The target is a metal dependent phosphohydrolase from Bacillota.

Target sequence: MTYSVDRENLNNILVSSKDIKEYKDEILRIVPELIICVDCEQNMPAHIYNVFDHILETVNKVDSNLILKIAALLHDIGKPYRKTVIDNVDSFKGHEEASEIIANLILTRLGYEEVFKNKICRLIKYHDYYITPTVEGVKEAVDLIGDELMPYLFCFQKADLLAHSEQRYKPRLPKLNEANVIYESCIRESCGIK

Starting minibinder sequence: MSEEEKEHAREVVELAMEIARELLKKGDKEGAFHIAVVALKQRGKLEKEAYRKLLEMIKELAKGIDEEVLKKVEEELKKLD

All structures and binding outcomes here are computed predictions, not measurements.

The first trial makes the substitution Leu15Ile in the binder's first helix, where leucine lies against target Tyr81, Ala98, Ile101 and Ile102. With this change, the target is predicted to find the binder a looser partner. The variant has no reliable modelled placement, but isoleucine's branch near the backbone may fit this hydrophobic patch poorly. Leu15 stays.

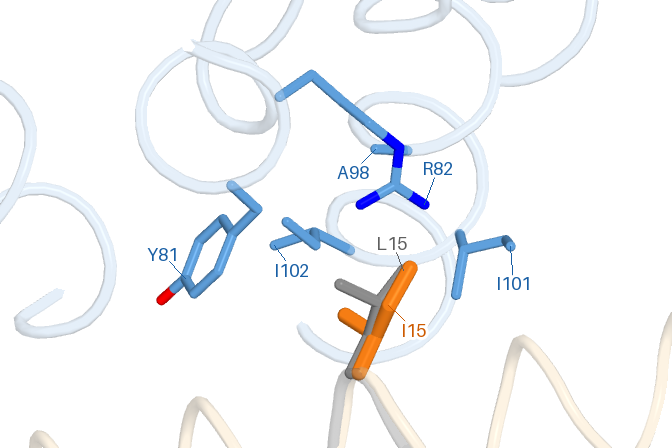
Leu15Ile beside target Tyr81, Ala98, Ile101 and Ile102, with the old side chain gray, the new one orange and target residues blue. The close-ups each come from a single predicted structure, whose polar contacts are dashed; some don't hold up in repeat predictions, and the text doesn't count them.

The next trial pairs Ile19Phe and Lys26Tyr in the first helix. Ile19 touches target Glu33 and Ile102, and Lys26 touches target Ile35. The predicted effect is that binding gets much weaker, and both are dropped. No dependable complex emerges, though either aromatic ring could be too bulky for its site.

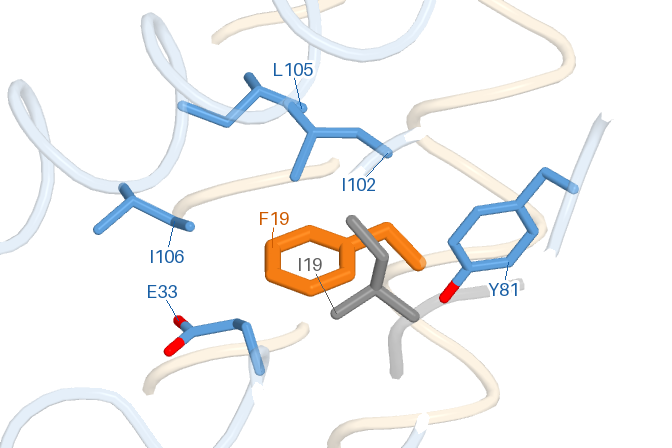
Ile19Phe among target Glu33, Tyr81, Ile102, Leu105 and Ile106.

Glu18Met replaces a first-helix glutamate resting on target Tyr81. This variant is predicted to bind the target far better, and it becomes the parent sequence, the base for further substitutions. Methionine meets the same tyrosine, and its flexible, uncharged side chain probably suits the ring better than a carboxylate does.

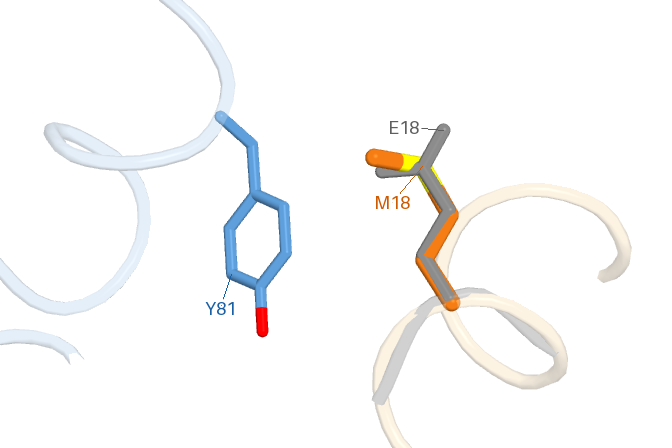
Glu18Met next to target Tyr81.

Ala16Leu and Glu22Lys alter first-helix residues that contact target Leu105 and Ile36, respectively. As a variant of the parent sequence, this is a much weaker predicted binder, and it is set aside. It cannot be placed with confidence. Crowding at position 16 and charge reversal at position 22 are both possible causes.

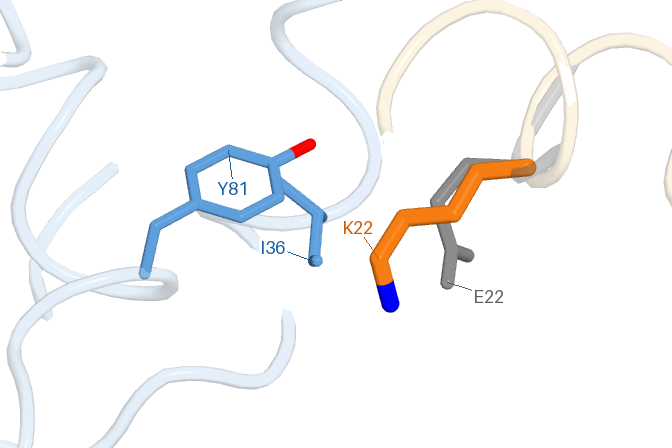
Glu22Lys overlaid on the parent sequence's pose, near target Ile36 and Tyr81.

The following trial combines Asp28Phe, at a loop residue that grazes target Pro32, with His34Gln, at a second-helix residue lying against target Tyr3 and Arg109. When these enter the parent sequence, predicted binding is improved, and both are kept. Phe28 covers target Pro32 and Ile35, while Gln34 only brushes Arg109. Binder Lys41 also gains contact with target Thr108 and is no longer near the like charge of target Lys117. The added nonpolar contact may help, but neither substitution is tested alone.

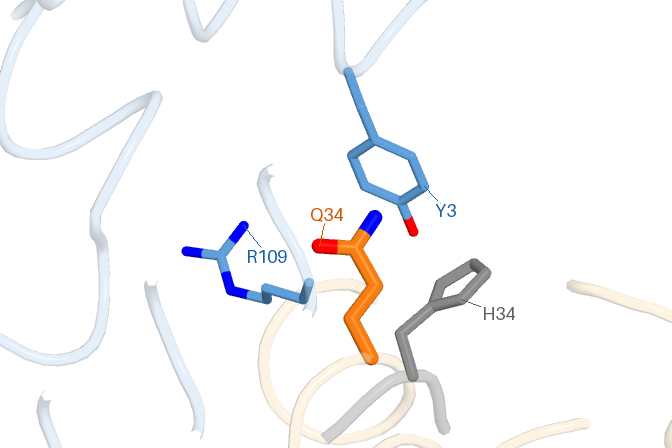
His34Gln with target Tyr3 and Arg109.

Leu15Ala shortens the leucine set among target Tyr81, Ala98, Ile101 and Ile102, while Ala16Met lengthens a neighbor that now only skims target Leu105. Set against the parent sequence, the variant is a far weaker predicted binder and is discarded. Its placement is uncertain. Losing the leucine's packing, crowding position 16, or both could be responsible.

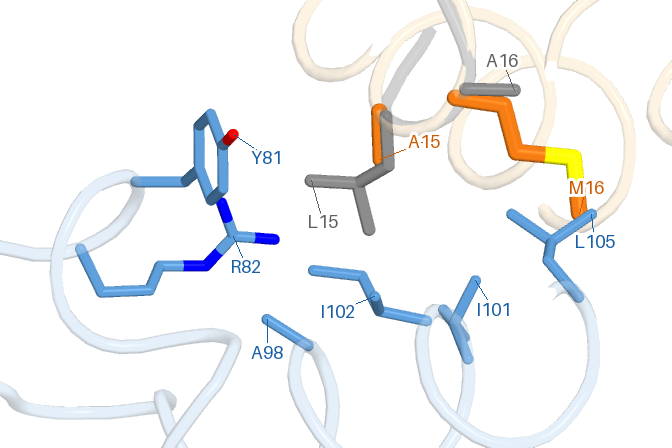
Leu15Ala and Ala16Met overlaid on the parent sequence's pose, with target Tyr81, Ala98, Ile101, Ile102 and Leu105.

Val12Ile enlarges a first-helix residue touching target Ile101 and Leu105. The target is expected to find this binder an essentially unchanged partner, so valine stays. Isoleucine reaches the same residues, suggesting that its extra carbon is tolerated but adds little.

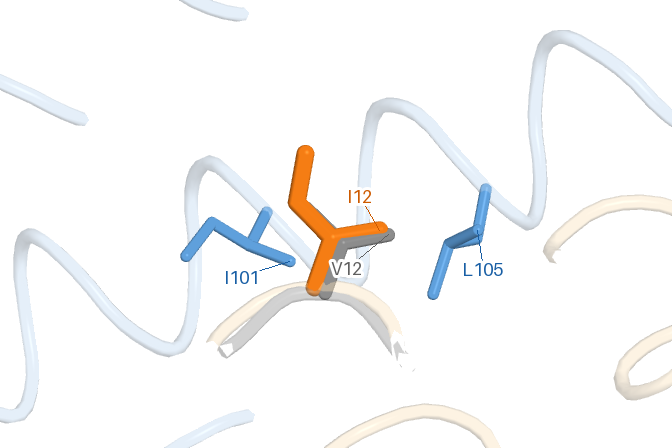
Val12Ile against target Ile101 and Leu105.

Glu11Leu and Ile35Val span both helices. Glu11 forms a salt bridge with target Arg82 and touches Ile101, while binder Ile35 sits on target Leu105 and Ile106. The predicted effect is that binding gets weaker, and neither is kept. Leu11 meets target Glu97 and Ile101 with no salt bridge, Val35 contacts target Glu33 instead of the nonpolar pair, and binder Gln34 settles against target Arg109. Either the lost charge pairing or the lost hydrophobic contact could matter.

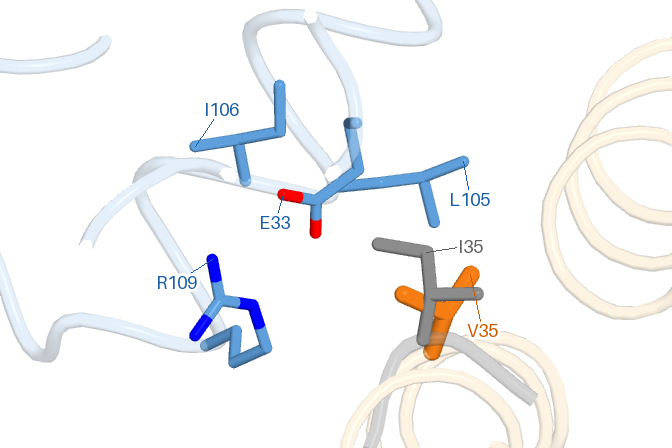
Binder Ile35Val with target Glu33, Leu105, Ile106 and Arg109.

Glu11Asp keeps the charge but shortens the side chain that reaches target Arg82 and Ile101. This variant is predicted to bind about the same, and Glu11 remains. Aspartate loses the salt bridge and scarcely reaches Ile101. The bridge therefore seems dispensable, which casts suspicion on Ile35Val in the previous trial.

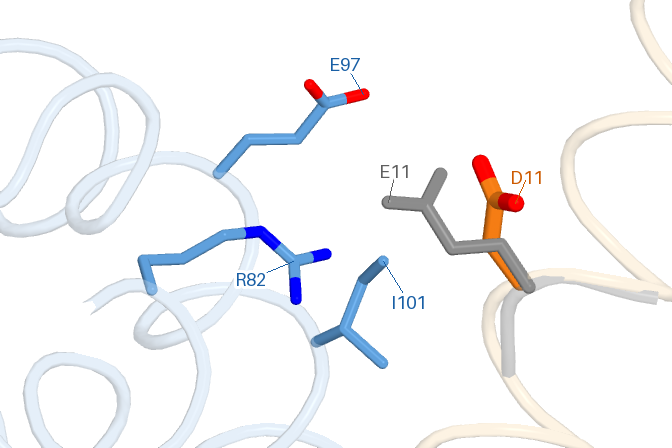
Glu11Asp near target Arg82, Glu97 and Ile101.

Glu22Asn comes with Val38Ile. Glu22 leans on target Ile36, and Val38, in the second helix, on target Leu105, Thr108 and Arg109. As a variant of the parent sequence, this is a stronger predicted binder, and both substitutions carry forward. Asn22 hydrogen bonds to target Tyr81, while Ile38 keeps valine's partners. Binder Gln34 and Ile35 gain packing against target Arg109, though Val12 loses target Leu105 and Ile19 loses target Glu33 and Tyr81. The new hydrogen bond, fuller packing by the second helix, or both may explain the gain.

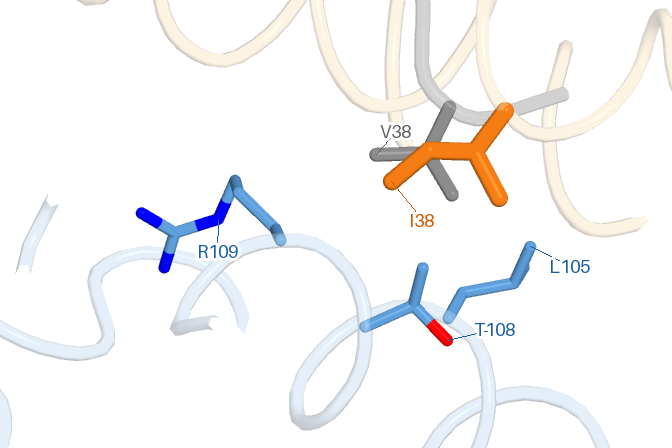
Val38Ile against target Leu105, Thr108 and Arg109.

Ile19Thr and Lys41Gly change a residue touching target Ile102 and a second-helix residue now just within reach of target Thr108. When they are introduced, predicted binding is left essentially unchanged, and the parent sequence stands. Thr19 contacts target Glu33, and Gly41 has no lasting partner. Neither original side chain appears essential.

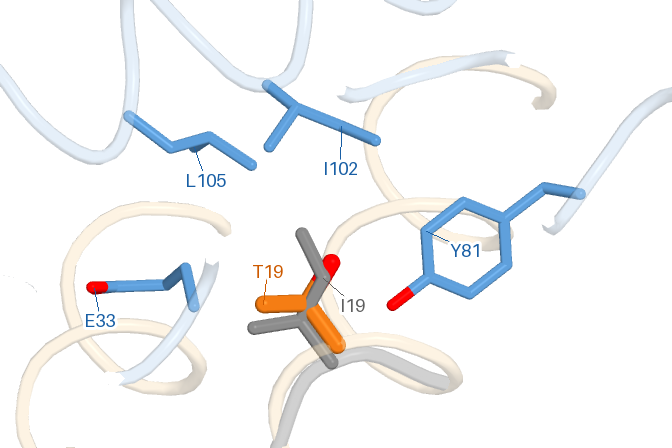
Ile19Thr among target Glu33, Tyr81, Ile102 and Leu105.

Another trial joins Phe28Lys to Ile35Val. Phe28 lies over target Pro32 and Ile35, while the binder's own Ile35 meets target Leu105 and Arg109. Set against the parent sequence, the variant is a weaker predicted binder and is not adopted. Lys28 retains only Pro32, and Val35 makes glancing contact with target Glu33, Leu105 and Arg109. Thinner packing at either site could account for this.

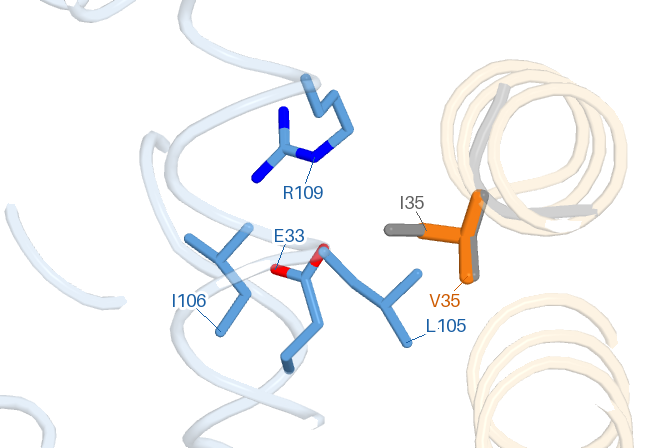
Binder Ile35Val beside target Glu33, Leu105, Ile106 and Arg109.

Leu15Ile is next tried with Asn22Trp. Leu15 contacts target Tyr81, Ala98, Ile101 and Ile102, and Asn22 hydrogen bonds to that tyrosine. The target is predicted to find this binder a looser partner, so neither is retained. Ile15 keeps all its partners except Tyr81, Trp22 lies on target Ile35 and Ile36, and binder Met18 also leaves Tyr81. Losing the tyrosine is a plausible cause, and the result agrees with that of Leu15Ile alone.

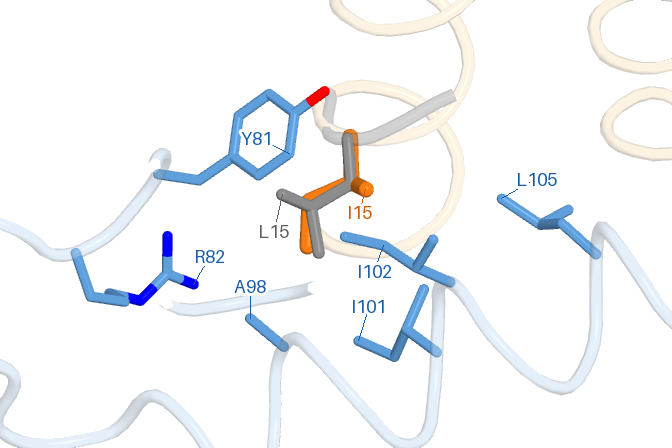
Leu15Ile with target Tyr81, Ala98, Ile101, Ile102 and Leu105.

Leu23Ile and Phe28Glu alter a first-helix leucine on target Pro32 and Glu33 and the loop ring on target Pro32 and Ile35. The expected effect is that binding gets neither stronger nor weaker, and the parent sequence is kept. Ile23 preserves leucine's contacts, Glu28 touches only Pro32, and binder Ile19 regains target Glu33. Unless these changes offset one another, position 28 does not require a ring.

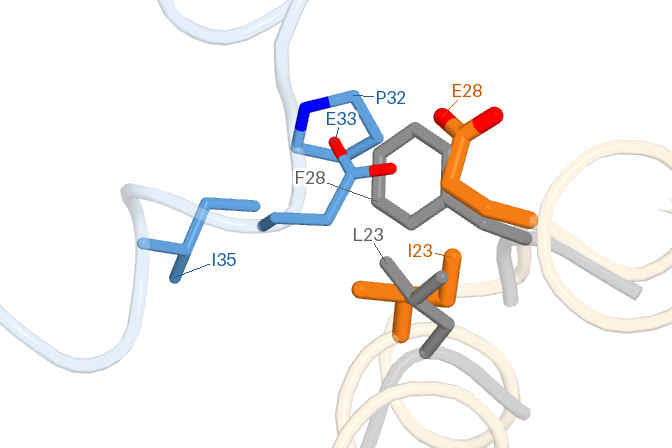
Leu23Ile and Phe28Glu near target Pro32, Glu33 and Ile35.

Val12Thr is paired with the reversion Gln34His. Val12 touches target Ile101, and Gln34 now lies against target Tyr3 and Arg109, hydrogen bonding to the tyrosine. This variant is computed to bind about the same and is not carried forward. Both replacements reproduce those contacts, hydrogen bond included, which probably explains the tolerance.

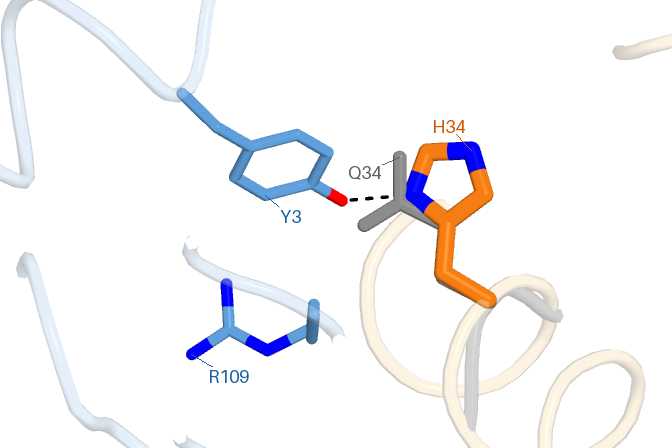
Gln34His beside target Tyr3 and Arg109.

Phe28Glu and Ile35Ser put polar groups where the binder's loop meets target Pro32 and Ile35 and its second helix meets target Leu105 and Arg109. When both enter the parent sequence, predicted binding is weakened, and they are dropped. Glu28 keeps Pro32 and Ser35 hardly reaches Leu105, although binder Ile19 picks up target Glu33 and Tyr81. Since Phe28Glu is tolerated alongside Leu23Ile, lost hydrophobic bulk at binder position 35 is the likelier cause.

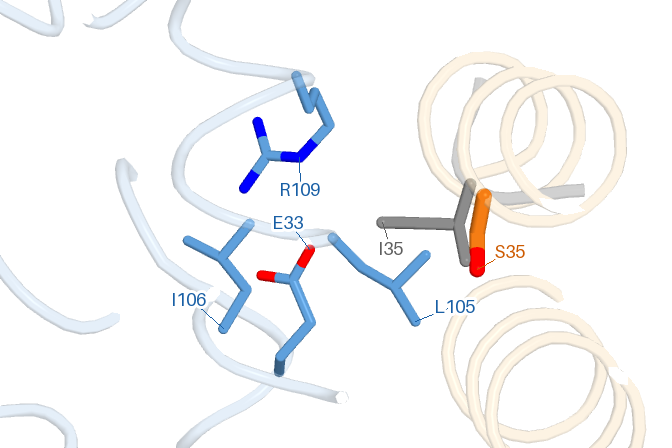
Binder Ile35Ser with target Glu33, Leu105, Ile106 and Arg109.

The best design carries Glu18Met, Glu22Asn, Asp28Phe, His34Gln and Val38Ile. It has a confidently modelled interface and is predicted to bind far better than the starting design.

Final sequence: MSEEEKEHAREVVELAMMIARNLLKKGFKEGAFQIAVIALKQRGKLEKEAYRKLLEMIKELAKGIDEEVLKKVEEELKKLD

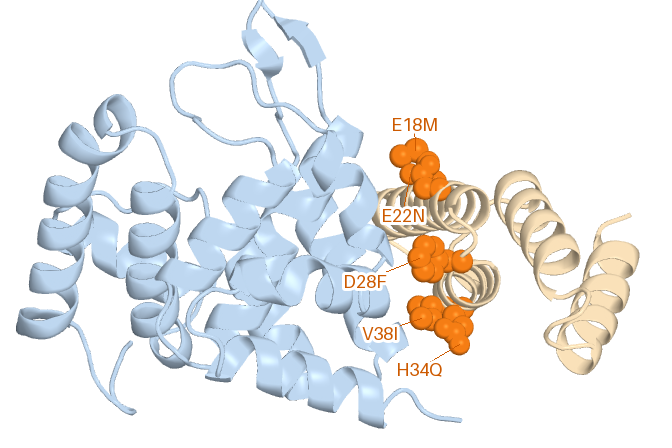
The final complex, with the target pale blue, the binder pale orange and side chains that differ from the start as orange spheres.

The predictions favor a binder that surrounds target Tyr81 and covers the nonpolar surface of Ile101, Ile102 and Leu105. On the binder's first helix, that means leucine at 15 and methionine at 18, the only substitution to give a predicted gain on its own. On the second, it means isoleucine at 35, facing target Leu105 and Arg109. A hydrogen-bonding Asn22 and a hydrophobic Ile38 are favored as a pair. So are Phe28 and Gln34, although both of those positions accept alternatives, as do 11, 12, 19, 23 and 41.

The predictions argue against isoleucine at binder position 15 and, from paired substitutions only, against shrinking 15 or 35, enlarging Ala16, placing lysine or tryptophan at 22, and adding aromatic rings at 19 and 26 together.